# Substitutions in a minibinder against a RidA family protein

The target is a RidA family protein from Bacteroidota.

Target sequence: MTRINHKNPENLFDPTPYAFCHSTHTMSPGRFIFISGQSGGQDLEHTLSNNFKTQVHYALINLKTVLDDNNLAPEDVLKITVLIVDHNEDKLKIWTEEMKEIWKNQKYPASTLIPVPRLALDNMLIEVDAIAFKAEK

Starting binder, the first template: PTPEFREEMLDIVEDFVKHMSEVVQEALKTGNLVQFKKPAKFYLSLFKDHVASNIEDYEEEHPEEFQ

Backbone model:
């Protein structure tokens, strides 16, 4: 079965405690899936908790929902971009812990985390977009 | 199968039971089945993916056991 590949050069720091890898690549034909940024919305009315950890949890639930709709698994994600309002290291820890629950095998996507002053909607504290790959057969 | 494979599979099961138990307990406490459904589907889907991934990794490393 052809899946995406993860690569961490030995002469760079180990990124796995922070739930990312240095690069991903594909080796076979397939299709790329570009996933719009997912918020921590809890329902169809887009209810947002005031709690950062809860928004992270639902953002990842929503990302997983899109993955499932495309018959993808977490290890099919090549790259994520994480936008966090007023980022700090406590928020990094919360983010990292939630990522480790989903990528239990440590095959983490490549990642860029961007602190932002504000997202599209009031009280929106996090947004996660992703690029995934589905190999043929 | 190797002891490492068994330990990884057991960890997957333990985490699933822990998380699903938390979801069920919250639903029983609040009586809100609508808010139970989304987290429950999430953990079921994760469990399926984690089990499949662990088995596929093992098959790639031990193809001779699947002849």
């Amino acid at each position: 079965m052809t899946r995406i590949n993860h690569k961490n050069p030995e002469n760079l720091f180990d990124p796995t405690p922070y739930a990312f890898c240095h690069s991903t690549h594909t080796m076979s034909p397939g299709r790329f899936i570009f996933i719009s940024g997912q918020s921590g919305g809890q329902d169809l009315e887009h209810t947002l908790s005031n709690n950062f950890k809860t928004q992270v949890h639902y953002a990842l639930i929503n990302l997983k929902t899109v993955l499932d709709d495309n018959n993808l698994a977490p290890e099919d994600v090549l790259k994520i971009t994480v936008l966090i309002v007023d980022h700090n290291e406590d928020k990094l820890k919360i983010w990292t812990e939630e990522m480790k629950e989903i990528w239990k095998n440590q095959k983490y996507p490549a990642s860029t985390l961007i602190p932002v002053p504000r997202l599209a909607l009031d009280n929106m504290l996090i947004e996660v977009d992703a690029i995934a790959f589905k190999a043929e057969k | 199968p190797t002891p490492e494979f068994r330990e990884e599979m057991l960890d997957i099961v333990e985490d699933f039971v822990k998380h699903m138990s938390e979801v069920v307990q919250e639903a029983l406490k609040t009586g809100n089945l609508v808010q139970f459904k989304k987290p429950a589907k999430f953990y079921l889907s994760l469990f399926k993916d984690h089990v499949a991934s662990n088995i596929e990794d093992y098959e790639e490393e031990h193809p001779e056991e699947f002849q």

All structures and binding effects here are computed predictions, not measurements.

## p.Ile12Val and p.Asp49Ala

Q: Is this mutant predicted to enhance affinity, reduce it, or be neutral?

A: It is predicted to reduce it. Binder Asp49, in helix 2, forms a salt bridge with target Lys64 and packs against Ala73 and Pro74, whereas alanine only grazes Pro74. In helix 1, valine loses Ile12's faint contact with target Lys104. The missing bridge probably outweighs any relief from repulsion by target Asp68.

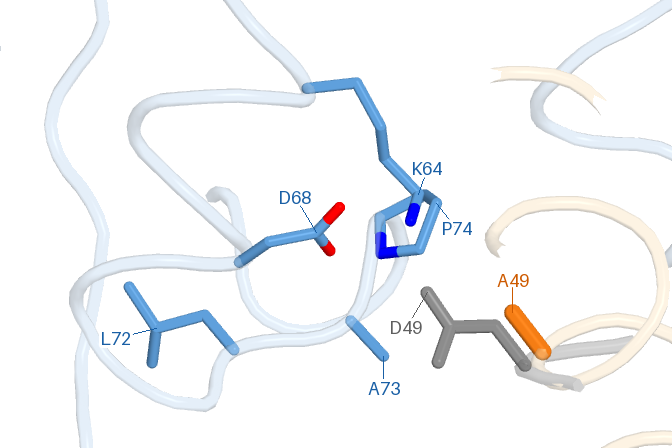
p.Asp49Ala near target Lys64, Asp68 and Pro74, with the old side chain gray, the new one orange and target residues blue. Each close-up shows one of several predicted models, with close polar atoms joined by dashes; the text follows the consensus of the predictions, so the two can differ.

## p.Lys38Gln, p.Asp49Trp and p.His50Tyr

Q: Assess whether these substitutions damage predicted binding.

A: They do, severely. In the template's helix 2, Lys38 contacts target Ile61 and Asn62, Asp49 pairs with target Lys64, and His50 hydrogen-bonds to target Ile102's backbone. The mutant cannot be placed reliably, so crowding by the larger rings is only a guess.

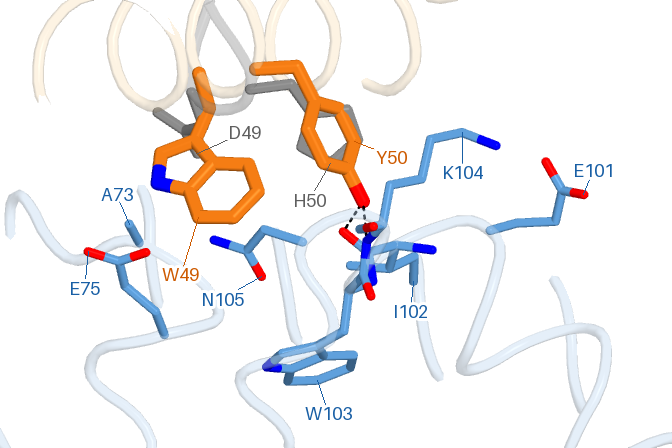
p.His50Tyr and p.Asp49Trp near target Ala73, Ile102 and Lys104.

## p.Pro39His and p.His50Gln

Q: Is this mutant expected to bind better or worse than the template?

A: Better. Binder Pro39, in helix 2, scarcely reaches target Tyr58; histidine packs against His57, Tyr58 and Ile61 and hydrogen-bonds to His57. Binder Gln50 keeps the bond to target Ile102's backbone and adds one to Glu101's, as suits a flexible amide. Binder Gln35 gains bonds to target Gln42 and Tyr58, while binder Lys38 loses its bond to target Asn62. Either substitution could drive the gain, and both enter the template.

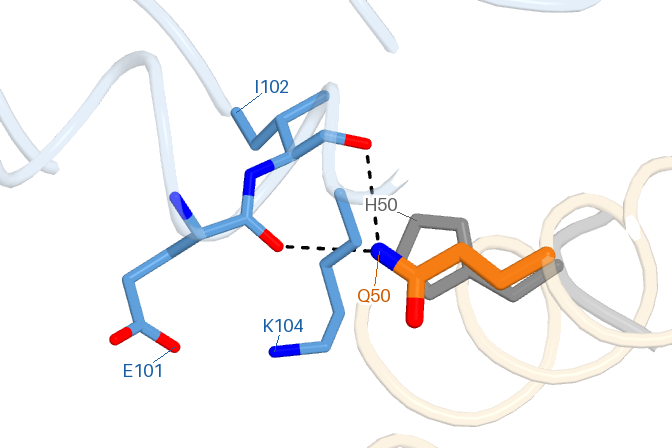
p.His50Gln beside target Glu101, Ile102 and Lys104.

## p.Leu46Phe and p.Glu60Ile

Q: With these substitutions, would the binder be expected to hold the target more firmly?

A: No, far less firmly. Binder Phe46 packs on target Ile102, as leucine does, and also on Lys104, but binder Gln50 loses its backbone bonds, perhaps displaced by the ring. Further along helix 2, isoleucine cannot replace Glu60's salt bridge with target Arg3.

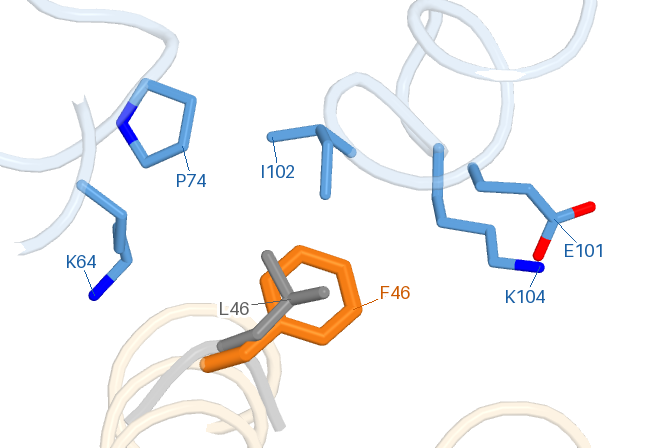
p.Leu46Phe among target Lys64, Ile102 and Lys104.

## p.Gln35Glu, p.Phe42Leu and p.Gln50Glu

Q: Is predicted binding preserved in this mutant?

A: No, it is greatly reduced. Binder Phe42 spans target Ile61, Lys64 and Ile102, and the smaller leucine misses Ile102. Binder Glu35 loses the bond to target Gln42's backbone, and Glu50 those to target Glu101 and Ile102. Unlike glutamine's amide, a carboxylate cannot donate hydrogen bonds to backbone carbonyls, which may explain these losses.

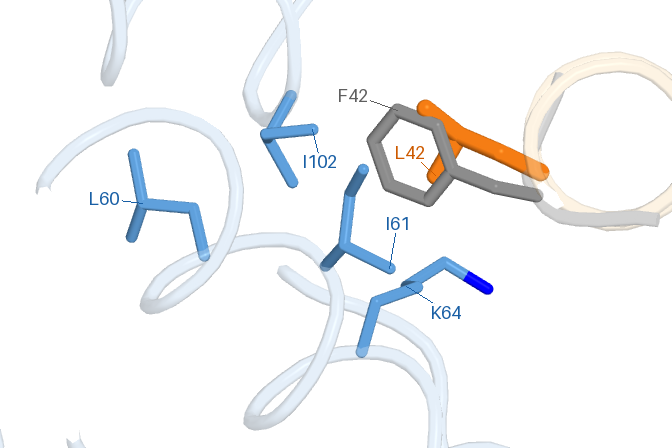
p.Phe42Leu facing target Ile61, Lys64 and Ile102.

## p.Ser53Arg and p.Glu56Arg

Q: Classify the predicted effect of this mutant on affinity.

A: Strongly affinity-reducing. Binder Ser53 hydrogen-bonds to target Glu75 and Asn105, where arginine merely packs. Binder Arg56 trades a salt bridge with target Arg3 for one with Glu75. That new pair evidently does not compensate, perhaps because both arginines bring bulk and positive charge near Arg3.

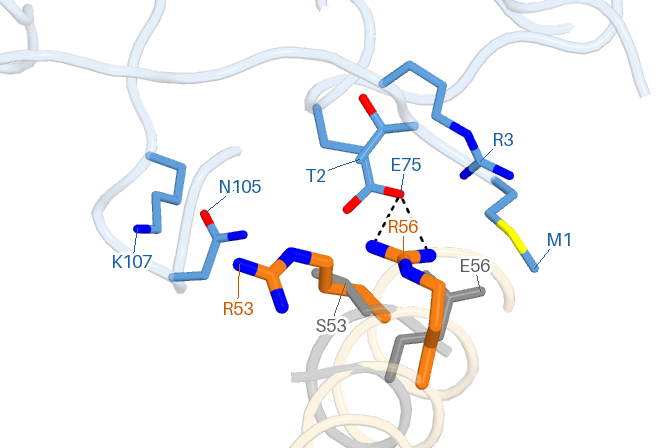
p.Ser53Arg and p.Glu56Arg near target Arg3, Glu75 and Asn105.

## p.Asp11Trp, p.Ser45Ala and p.Glu56Asp

Q: Do these substitutions harm modelled binding?

A: They do, badly. Binder Trp11, in helix 1, packs on target Lys104 but gives up a salt bridge with it. Binder Ala45 lacks the hydroxyl that bonds to target Lys64 and Asp68, and Asp56 seems too short to reach target Arg3. Binder Gln50's backbone bonds also vanish, so no single loss can be blamed.

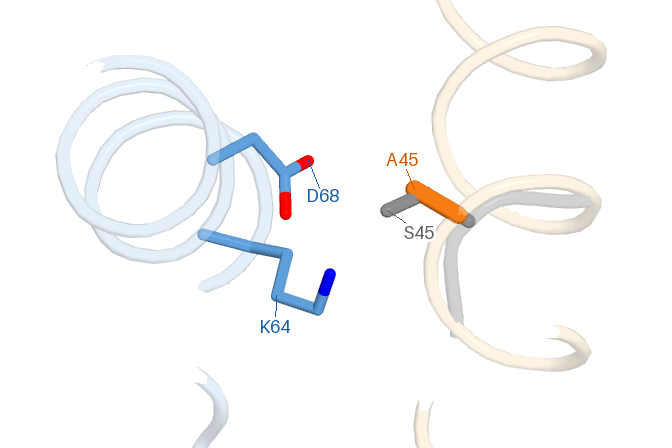
p.Ser45Ala opposite target Lys64 and Asp68.

## p.Val23Ala, p.His39Asp and p.Leu44Ala

Q: Tell me whether this mutant is predicted to bind better or worse than the template.

A: Much worse. Binder Asp39 only brushes target His57, Tyr58 and Ile61; a short, charged side chain probably suits this largely nonpolar patch poorly. Binder positions 23 and 44 make no lasting target contact before or after, though trimming them could weaken the binder's own packing.

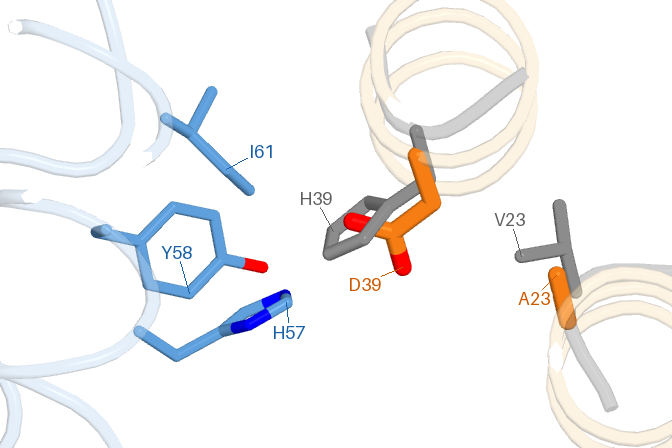
p.His39Asp and p.Val23Ala, shown with target His57, Tyr58 and Ile61.

## p.Asp49Phe and p.Glu60Met

Q: Would these substitutions give a firmer predicted grip?

A: No, a far weaker one. They remove the binder carboxylates that pair with target Lys64 and Arg3. No trustworthy binding arrangement emerges, so what the hydrophobic replacements touch is unknown.

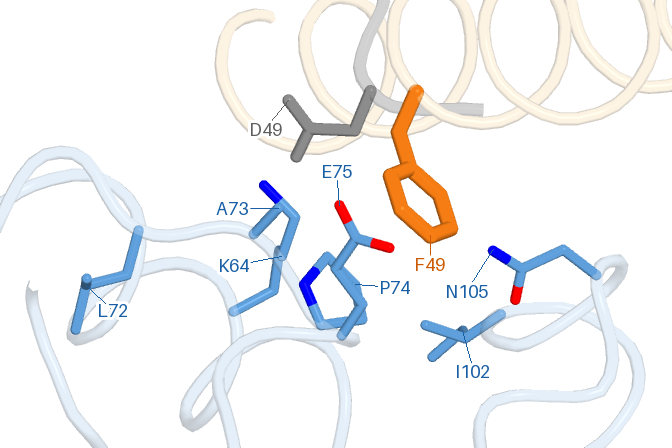
p.Asp49Phe near target Lys64, Ala73 and Pro74.

## p.His39Met and p.Asp57Glu

Q: Does this mutant preserve predicted binding?

A: No, it is reduced. Binder Met39 packs on target Tyr58 and Ile61 but leaves His57, which binder Tyr43 now hydrogen-bonds to. Binder Glu57 keeps its charge yet loses aspartate's salt bridges with target Arg3 and Lys107, suggesting that length matters here. Binder Phe42 also slips off target Ile102.

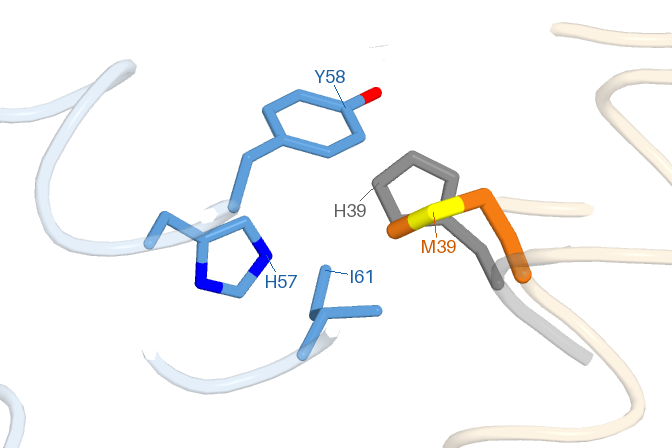
p.His39Met beside target His57, Tyr58 and Ile61.

## p.His39Met and p.Leu46Asn

Q: Is this mutant's predicted effect affinity-enhancing, affinity-reducing or neutral?

A: Markedly affinity-reducing. Binder Met39 packs across target His57, Tyr58 and Ile61, without histidine's hydrogen bond. Binder Asn46 hardly reaches target Ile102, which leucine packs against. The drop exceeds that of the previous methionine mutant, hinting that position 46 needs a nonpolar side chain.

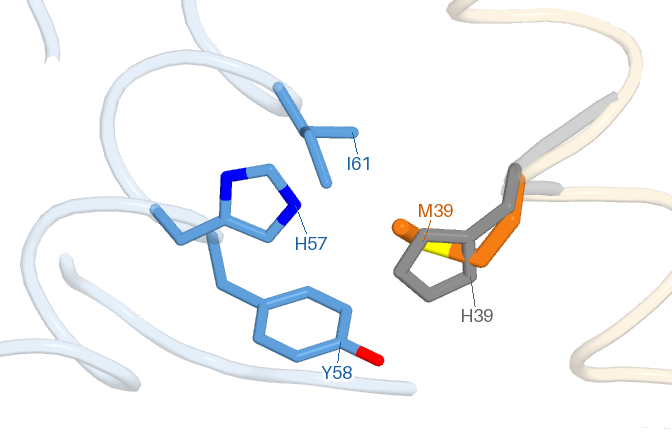
p.His39Met against target His57, Tyr58 and Ile61.

## p.Ala27Gly and p.His39Val

Q: Assess whether these substitutions damage computed binding.

A: They do not; it stays about level. Binder Val39 loses target His57 but still packs on Tyr58 and Ile61, and binder Lys38 regains its bond to target Asn62. Position 27, in helix 1, stays clear of the target. The bond from position 39 to His57 thus seems dispensable. The template keeps Ala27 and His39.

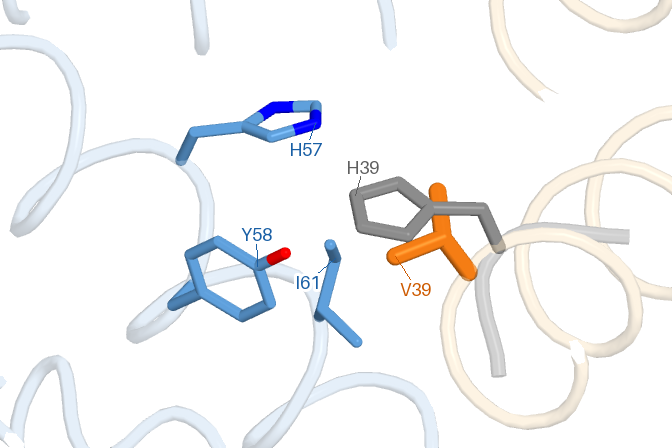
p.His39Val near target His57, Tyr58 and Ile61.

## p.Asp49Ala and p.Glu60Met

Q: Does this mutant leave predicted binding better or worse than the template's?

A: Worse. The binder's salt bridges from these positions to target Lys64 and Arg3 both disappear. The earlier mutant pairing p.Glu60Met with p.Asp49Phe fares worse still, suggesting that bulk at position 49 adds a cost beyond the lost charge.

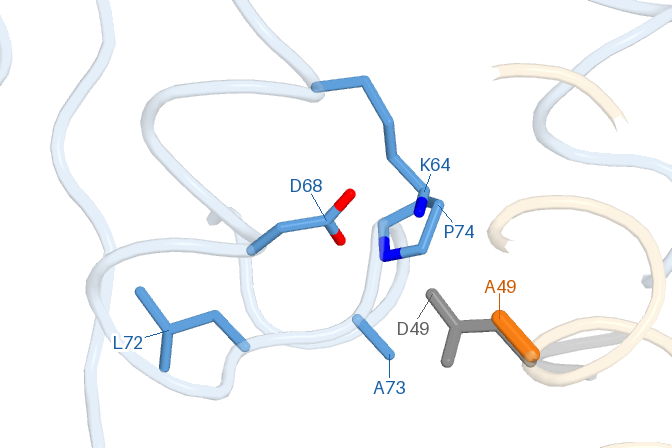
p.Asp49Ala near target Lys64, Asp68 and Pro74.

## p.Asp15Ser and p.Glu56Gln

Q: Would this mutant be expected to hold on more firmly?

A: Yes, more firmly. In helix 1, Ser15 gives up a salt bridge with target Lys104 but replaces repulsion from Glu101 with a hydrogen bond. Binder Gln56 likewise escapes repulsion from target Glu75, while hydrogen-bonding to Arg3 and packing on Met1 and Arg3. Binder Ser53 also bonds to Arg3. Neutral polar groups may suit these spots of mixed charge. Both substitutions join the template.

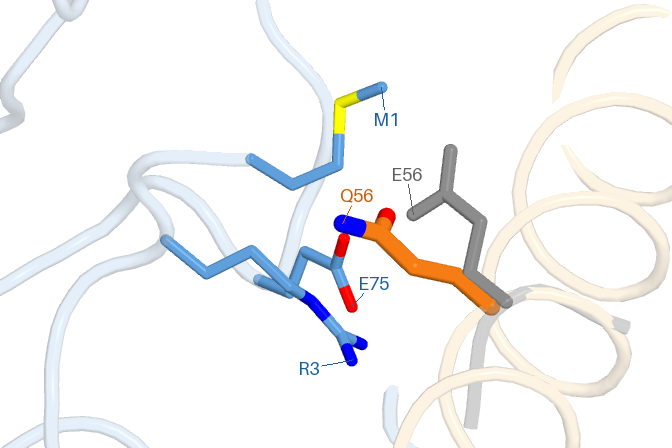
p.Glu56Gln among target Met1, Arg3 and Glu75.

## p.Phe42Tyr and p.Gln50Met

Q: Is modelled binding preserved with these substitutions?

A: No, it falls sharply, and the mutant's placement is uncertain. Tyrosine adds a hydroxyl where binder Phe42 meets target Ile61 and Ile102, and methionine lacks the amide that bonds to the target backbone. Either could be responsible.

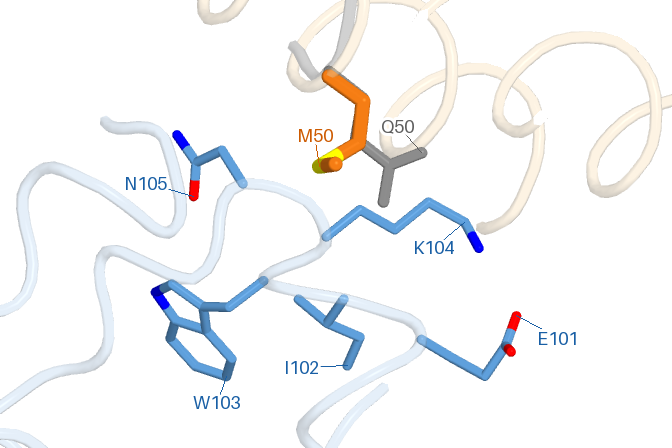
p.Gln50Met, laid onto the template's pose, near target Glu101, Ile102 and Lys104.

## p.Lys38Phe and p.His39Tyr

Q: How would you classify this mutant's predicted effect on affinity?

A: Strongly affinity-reducing. Binder Phe38 keeps target Ile61 but loses Tyr58. Binder Tyr39 abandons target His57 and bonds to Gln42's backbone, while binder Gln35 loses its hold on Gln42 and Tyr58. The adjacent rings may crowd it out.

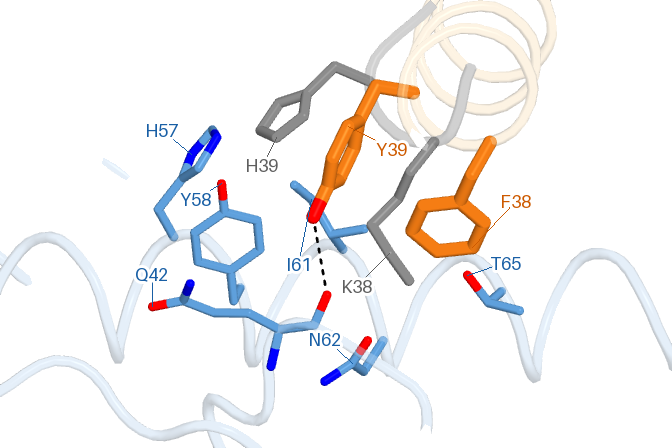
p.His39Tyr and p.Lys38Phe around target Gln42, Tyr58 and Ile61.

## p.Ile12Leu, p.Gln35His and p.Asp49Met

Q: Are these substitutions expected to damage binding?

A: Yes, heavily. Binder Ile12 has little contact to lose, but Gln35 bonds to target Gln42 and Tyr58, and Asp49 to Lys64. The mutant has no dependable modelled position, leaving the cause open, although every mutant lacking Asp49 has so far declined.

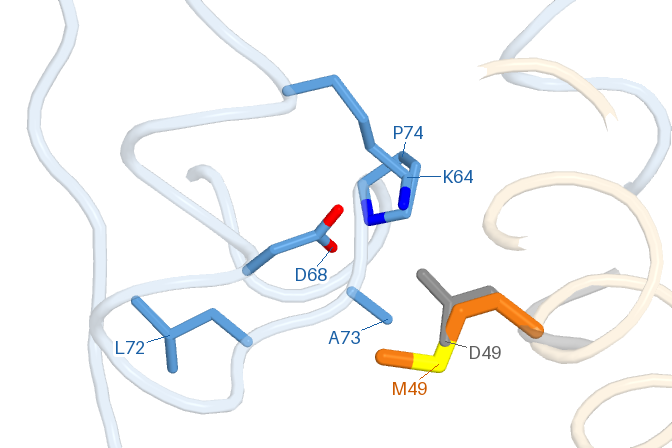
p.Asp49Met near target Lys64, Asp68 and Pro74.

## p.Glu8Lys, p.Ile12Arg and p.Asp57Asn

Q: Is predicted binding better or worse in this mutant than in the template?

A: Better. Where isoleucine only grazes target Lys104, the long binder Arg12 packs on it and hydrogen-bonds to its backbone and to Asn105. Binder Asn57, similar in size to aspartate, holds target Arg3 and Lys107 through hydrogen bonds instead of salt bridges. Binder Lys8 just reaches target Asn105, to which binder Asn54 now bonds, while Ser53 lets go of target Arg3. The contributions cannot be separated, and all three substitutions are kept.

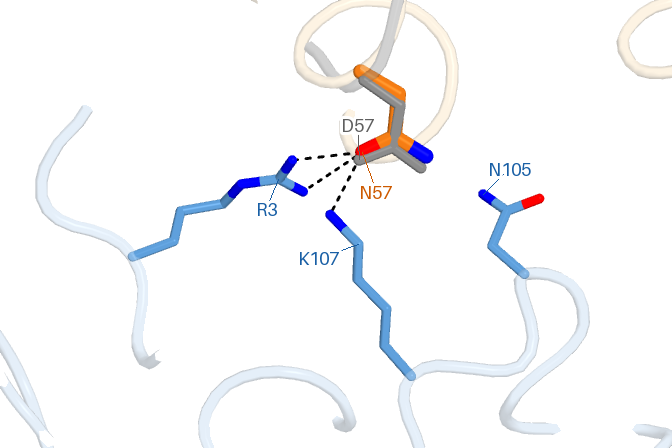
p.Asp57Asn beside target Arg3, Asn105 and Lys107.

## The resulting design

The best design carries p.Glu8Lys, p.Ile12Arg, p.Asp15Ser, p.Pro39His, p.His50Gln, p.Glu56Gln and p.Asp57Asn. It is predicted to bind far better than the starting binder, with a confidently modelled interface.

Final sequence: PTPEFREKMLDRVESFVKHMSEVVQEALKTGNLVQFKKHAKFYLSLFKDQVASNIQNYEEEHPEEFQ

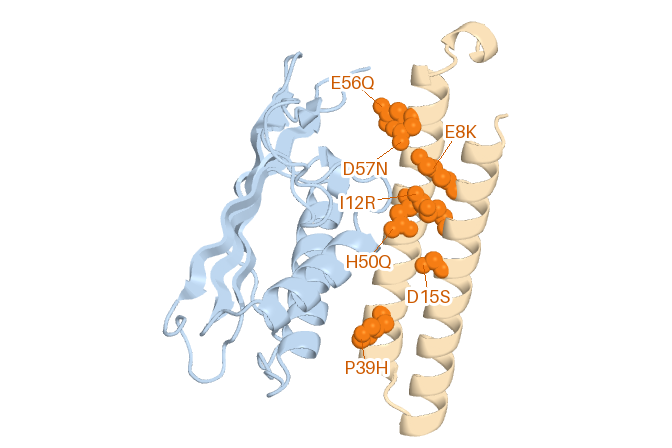
The final complex, with the target pale blue, the binder pale orange and side chains that differ from the start as orange spheres.

## What this target wants from a binder

Every mutant combines substitutions, so these preferences are inferences. Binder helix 2 carries most of the interface. Against the target's helical patch of Tyr58, Ile61 and Ile102, the predictions favor binder Phe42 and Leu46, with histidine at 39, where valine seems tolerated. Binder Gln35 and Lys38 flank this patch.

Around it they favor well-fitted polar groups: binder Ser45 and Asp49 for target Lys64, Gln50 for the backbone of target Glu101 and Ile102, and Ser53 for target Glu75 and Asn105. Target Arg3 is served by binder Gln56, Asn57 and Glu60. From helix 1, Asp11 and Arg12 engage the target's Lys104 loop, while His19 bonds to target Glu101 and a neutral Ser15 avoids repelling it.

The predictions disfavor replacing binder Asp49, especially with something bulky, and removing the amides at 35 and 50. They also argue against new aromatic rings at 38, 39 and 46, aspartate at 39, asparagine at 46, paired arginines at 53 and 56, and hydrophobic residues at 60.